# Designing an antibody Fv against Aeromonas glutamyl-tRNA amidotransferase

Target, Aeromonas glutamyl-tRNA amidotransferase, possibly a single domain (residues unprefixed): MTELSLLARIKADLLTARKARQANVVSVLNPLVAEASAPGFNDGKRESTDAEVVKVINGFISGIDLCIEKSGGKANESQEFELSLLKQYLPELMPHEELNGIIDGIISKGGYSKISDMKSIMSDLSVHAGRFDGKAAGELVKKKLLGNK

Starting Fv (heavy chain H:, light chain L:, each numbered sequentially): VH: EVQLQESGPSLVKPSQTLSLTCSVTGDSISSRDWSWIRKFPGNKLEYMGYIFYDGFTRYHPSLKSRISITRDTSKNQHYLQLSSVTTEDTATYYCANKQYTYWGEGTLVTVSA VL: DIVLTQSPATLSVTPGDSVSLSCRASQSVSYNLHWYQQKSHESPRLLIKYATQLQSGIPSRFSGSGSGTDFTLSINSVETEDFGMYFCQQGFVLPPTFGGGTKLEIK

None of these binders has been made or tested; all structures and binding effects are predictions.

## CDR-L2 and the target's N-terminal end

Problem: The starting design is the first template. Its L:Tyr50 lies against Arg9 and hydrogen-bonds to it. Suppose someone changed L:Tyr50 to Asp. Would that upgrade predicted binding?

Solution: No, it is a large downgrade. The variant cannot be placed reliably on the target. Aspartate complements arginine's charge, but is probably too short to replace the ring.

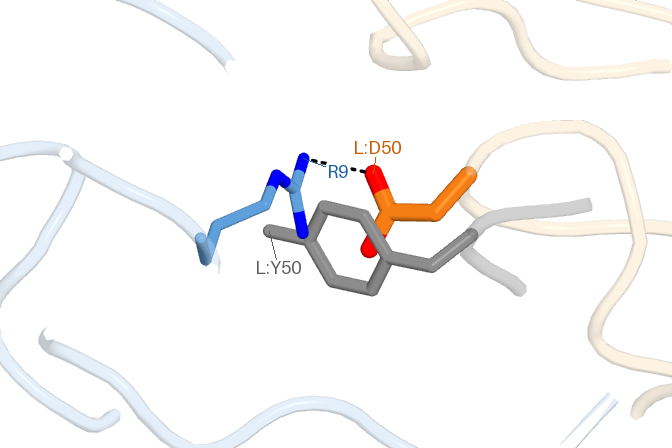
L:Tyr50 to Asp near Arg9, with the old side chain gray, the new one orange and the target blue. Only one of the repeated predictions is pictured each time, with dashes for its possible hydrogen bonds; only those that persist from model to model count as bonds in the text.

Problem: Is L:Tyr50 to Phe, at the same Arg9 contact, a predicted upgrade?

Solution: No, a downgrade. The ring still meets Arg9 but the hydrogen bond disappears, suggesting that the hydroxyl matters.

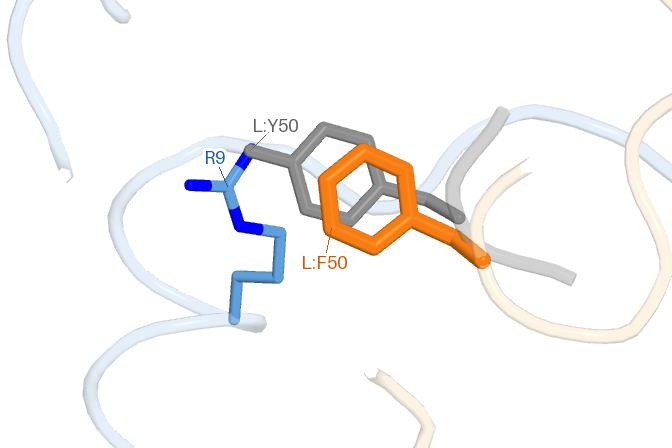
L:Tyr50 to Phe beside Arg9.

Problem: Does L:Tyr50 to Arg, again opposite Arg9, leave predicted affinity intact?

Solution: No, it drops sharply, and no dependable binding mode emerges. Both ring and hydroxyl are gone, and the two arginines probably repel.

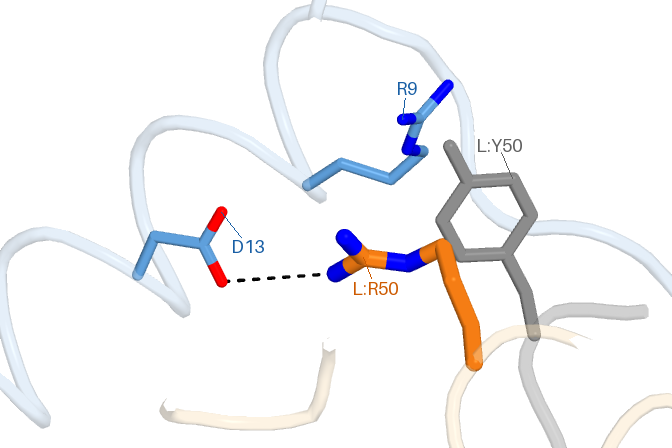
L:Tyr50 to Arg, with Arg9 and Asp13.

Problem: L:Gln53 rests against Glu3. Suppose we try L:Gln53 to Trp. Would modelled binding improve?

Solution: No, it is more of a wash, so the template stays. Tryptophan keeps the Glu3 contact, while L:Thr52 reaches Met1 and H:Lys98 bonds to the Lys87 backbone. The target's flexible end may offer little grip.

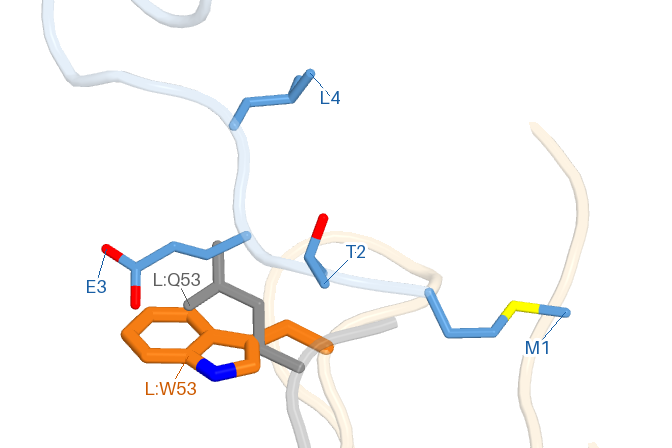
L:Gln53 to Trp beside Met1 through Leu4.

## Around Thr16, His96 and Gln22

Problem: L:Phe92, in CDR-L3, covers Asp13 and Thr16 on a target helix. Is L:Phe92 to Arg a predicted upgrade?

Solution: No, a steep downgrade. Arginine touches Thr16 and hydrogen-bonds to Gln22, but forms no salt bridge with Asp13. L:Ser30 also loses Asp13, and L:Tyr31 loses Ala12. The ring seems to seat the neighboring loop against this helix.

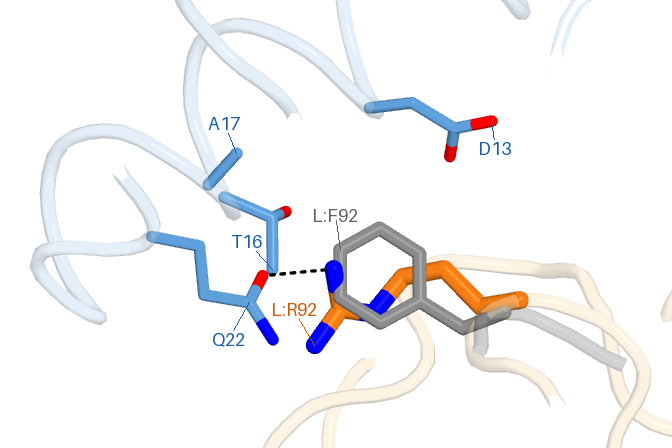
L:Phe92 to Arg, with Asp13, Thr16, Ala17 and Gln22.

Problem: H:Ser31, in CDR-H1, only grazes Leu93 through His96. Does H:Ser31 to Trp leave predicted affinity intact?

Solution: Yes, it is about the same, and the template is unchanged. Tryptophan reaches His96, Leu99 and Ala136, and the H:Lys98 bond to Lys87 appears again. The contacts do not explain why this brings no gain.

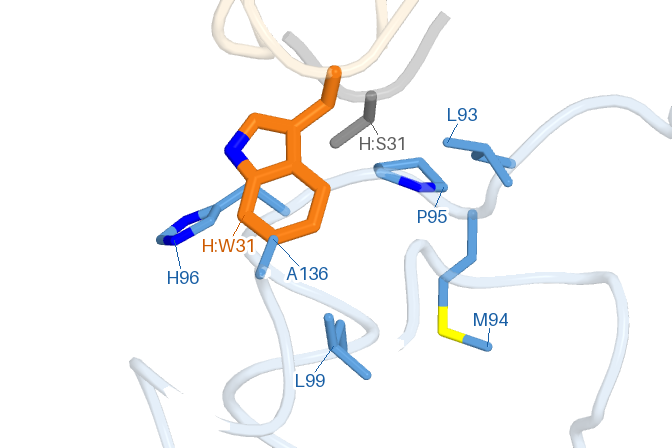
H:Ser31 to Trp, with Leu93 through His96, Leu99 and Ala136.

Problem: L:Tyr31, in CDR-L1, sits against Leu4 and Ala12. Suppose someone swapped L:Tyr31 to Arg. Would that upgrade computed binding?

Solution: No, it is a downgrade. Arginine only brushes Leu4 and leaves Ala12. Elsewhere, H:Arg58 presses closer to Glu80 and H:Phe56 loses Ser84. This nonpolar patch likely suits a ring better than a charge.

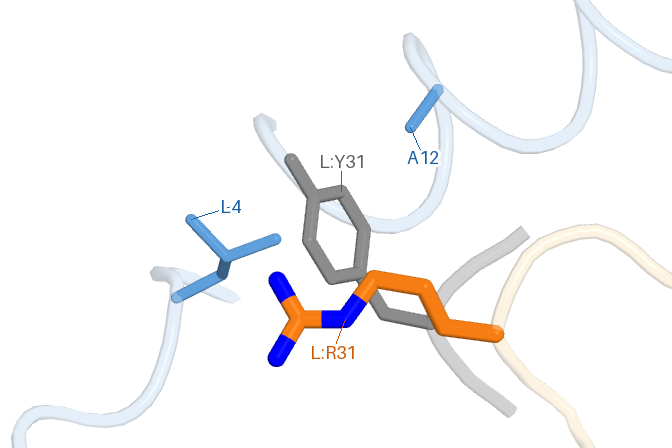
L:Tyr31 to Arg near Leu4 and Ala12.

Problem: L:Val93, in CDR-L3, makes faint contact with Gln22. Is L:Val93 to Leu a predicted upgrade?

Solution: Yes, an upgrade, and this variant becomes the template. Leucine itself just skims Gln22 and Val25. The new contacts are on the heavy chain: H:Tyr50 meets Gln88, H:Arg58 lies against Glu80, and H:Lys98 bonds to the Lys87 backbone. The longer side chain may settle the whole Fv, though the last two contacts also arose in variants that brought no gain.

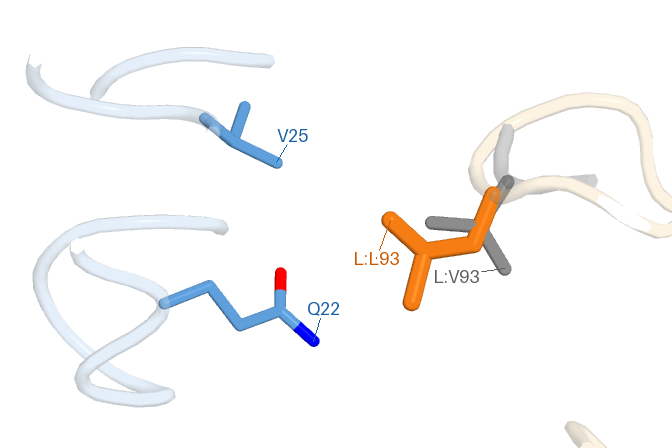
L:Val93 to Leu near Gln22 and Val25.

## The target's acidic side chains

Problem: In the template, H:Arg58 of CDR-H2 forms salt bridges with Glu77 and Glu80 and lies against Glu80 and Ser84. Does H:Arg58 to Met leave predicted affinity intact?

Solution: Yes, roughly intact, so the template keeps arginine. Methionine retains only Ser84, and H:Lys98 loses its bond to Lys87. The salt bridges may be worth little because water competes for surface charges.

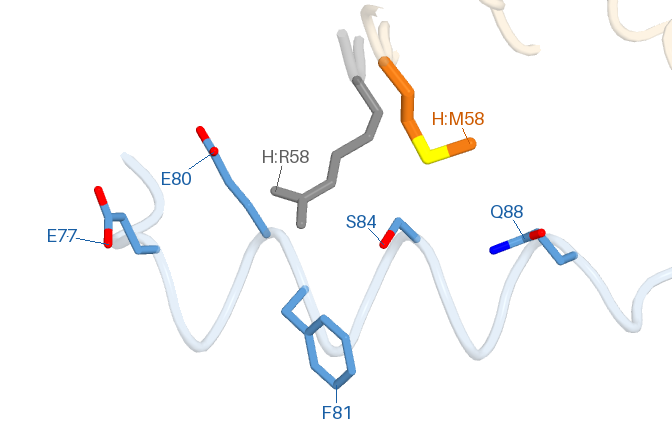
H:Arg58 to Met, with Glu77, Glu80 and Ser84.

Problem: L:Ser30, in CDR-L1, hydrogen-bonds to Asp13 and nestles against it and Thr16. Suppose we change L:Ser30 to Asp. Would predicted binding benefit?

Solution: No, it is a large downgrade, with no trustworthy model of the complex. Replacing a hydrogen-bond donor with a carboxylate probably sets up repulsion with Asp13.

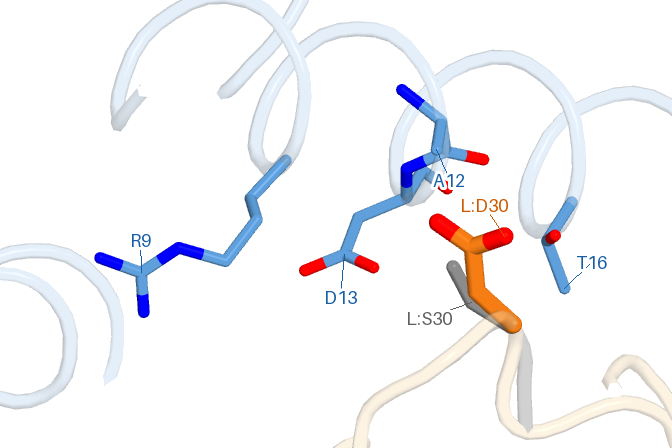
L:Ser30 to Asp, laid onto the template's pose near Asp13 and Thr16.

Problem: H:Gln99, in CDR-H3, lies alongside Glu92. Is H:Gln99 to Lys a predicted upgrade?

Solution: No, a downgrade. Lysine still touches Glu92, but bonds to the Leu90 backbone instead of forming a salt bridge. H:Tyr50 loses Gln88, H:Arg58 loosens against Glu80, and the framework's H:Lys64 loses a salt bridge to Glu80. A second positive charge beside H:Lys98 may disturb the heavy chain's fit.

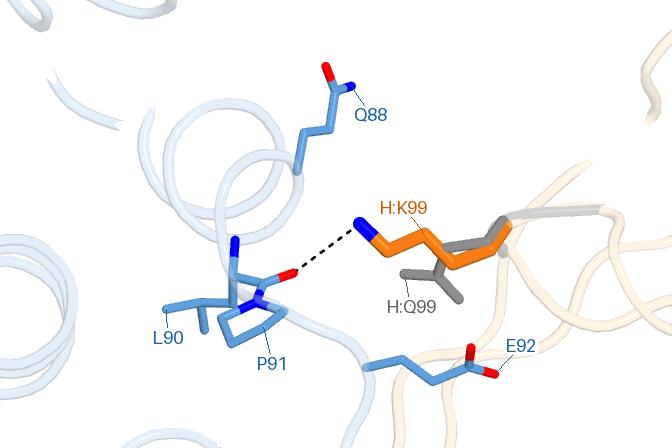
H:Gln99 to Lys, with Gln88, Leu90 and Glu92.

## CDR-L1 and the third loops

Problem: L:Ser28, in CDR-L1, scarcely reaches Thr16. Does L:Ser28 to Phe leave predicted affinity intact?

Solution: No, it falls steeply. The ring contacts Thr16, Ala17, Ala20, Gln22 and Val25, but the Fv shifts. L:Phe92 and L:Leu93 pick up Leu85, while H:Phe52 and H:Asp54 lose Lys87 and H:Tyr50 loses Gln88. Accommodating the ring apparently costs the heavy chain its hold.

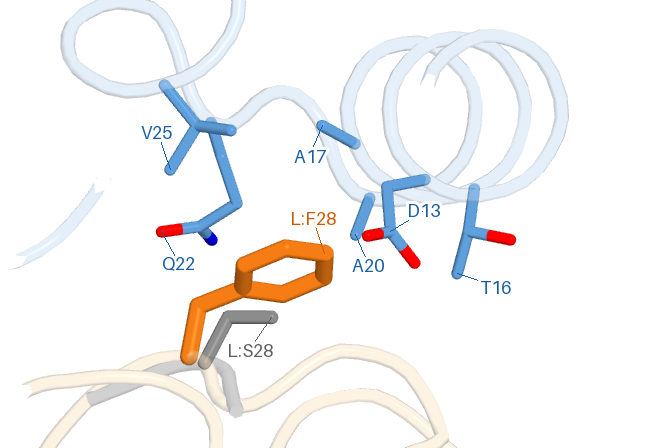
L:Ser28 to Phe, with the template laid onto the new pose near Thr16, Ala17, Ala20, Gln22 and Val25.

Problem: H:Asn97, in CDR-H3, hydrogen-bonds to Glu92. Suppose someone changed H:Asn97 to Phe. Would that upgrade modelled binding?

Solution: No, it is a major downgrade, and the Fv finds no convincing position. Phenylalanine cannot donate that hydrogen bond and probably crowds the site.

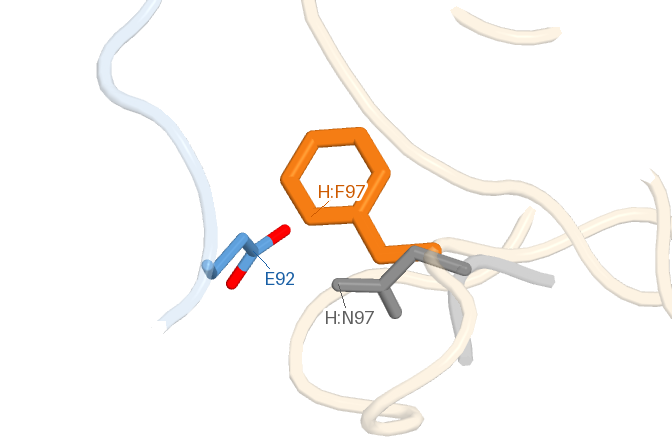
H:Asn97 to Phe near Glu92.

Problem: Next door, H:Lys98 hydrogen-bonds to the backbone of Lys87 and Leu90. Is H:Lys98 to His a predicted upgrade?

Solution: No, a large downgrade. Histidine only grazes Ser84, and the Fv moves. Lys87 trades H:Asp54 for H:Asp33, H:Phe52 meets Glu80 and Leu83, and contacts with Pro95 and Gln88 vanish. Histidine likely lacks the reach and charge to engage backbone carbonyls at this helix end.

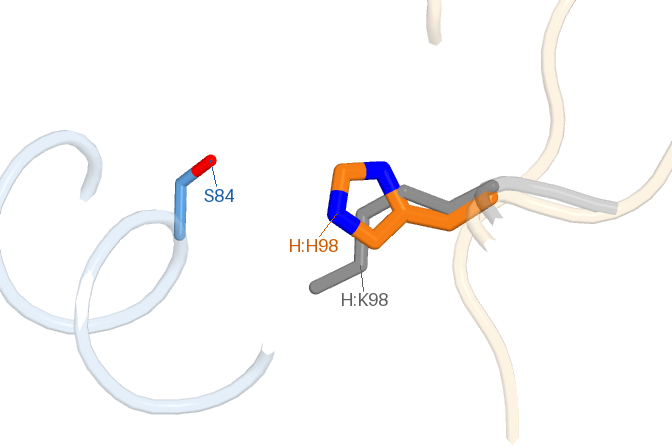
H:Lys98 to His, with the template laid onto the new pose near Ser84.

Problem: L:Leu94, in CDR-L3, lightly touches Ser84 and Gln88. Does L:Leu94 to Gln leave predicted affinity intact?

Solution: No, it actually increases, and this variant becomes the template. Glutamine hydrogen-bonds to Ser84, so an amide seems to suit these polar neighbors better than a loosely fitting hydrocarbon.

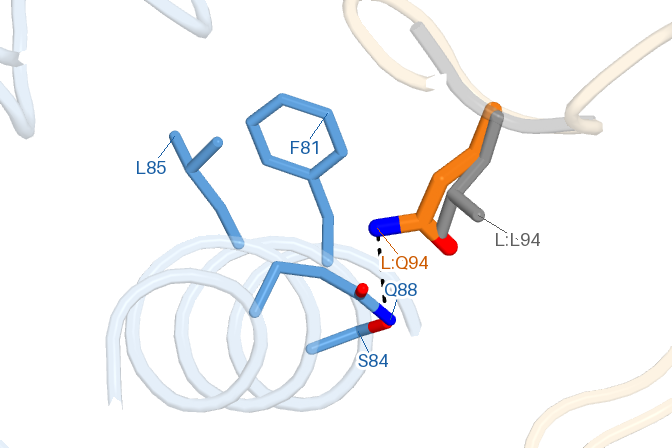
L:Leu94 to Gln, with Phe81, Ser84, Leu85 and Gln88.

## What the target wants

The best design carries two substitutions, L:Val93 to Leu and L:Leu94 to Gln. Its interface is modelled with confidence, and its predicted binding is far better than the starting design's.

Final Fv: VH: EVQLQESGPSLVKPSQTLSLTCSVTGDSISSRDWSWIRKFPGNKLEYMGYIFYDGFTRYHPSLKSRISITRDTSKNQHYLQLSSVTTEDTATYYCANKQYTYWGEGTLVTVSA VL: DIVLTQSPATLSVTPGDSVSLSCRASQSVSYNLHWYQQKSHESPRLLIKYATQLQSGIPSRFSGSGSGTDFTLSINSVETEDFGMYFCQQGFLQPPTFGGGTKLEIK

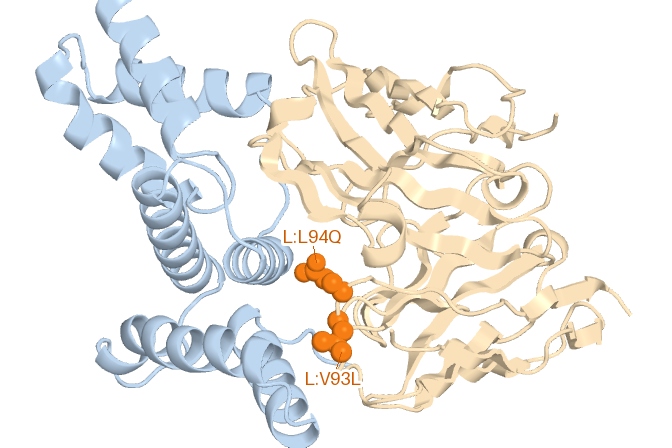
The final complex, with the target pale blue, the binder pale orange and the substituted side chains as orange spheres.

On the light chain, the predictions favor a ring with a hydroxyl at L:Tyr50 for Arg9, aromatics at L:Tyr31 and L:Phe92 along the same helix, and a small donor at L:Ser30 for Asp13. They also favor leucine at L:93 and an amide at L:94 facing Ser84.

On the heavy chain, they favor a compact donor at H:Asn97 and a neutral H:Gln99 beside Glu92, with a long, positive H:Lys98 reaching the target backbone. H:Phe52, H:Asp54 and H:Phe56 surround Lys87, and H:Arg32 pairs with Glu92, although none of these is varied here. L:Gln53, H:Ser31 and H:Arg58 each tolerate the one substitution tried, without gain.

The predictions argue against replacing the light chain's contact rings with charges, placing like charges opposite Arg9 or Asp13, and adding bulk at L:Ser28 or H:Asn97. They favor extra contacts only when the existing fit of both chains survives.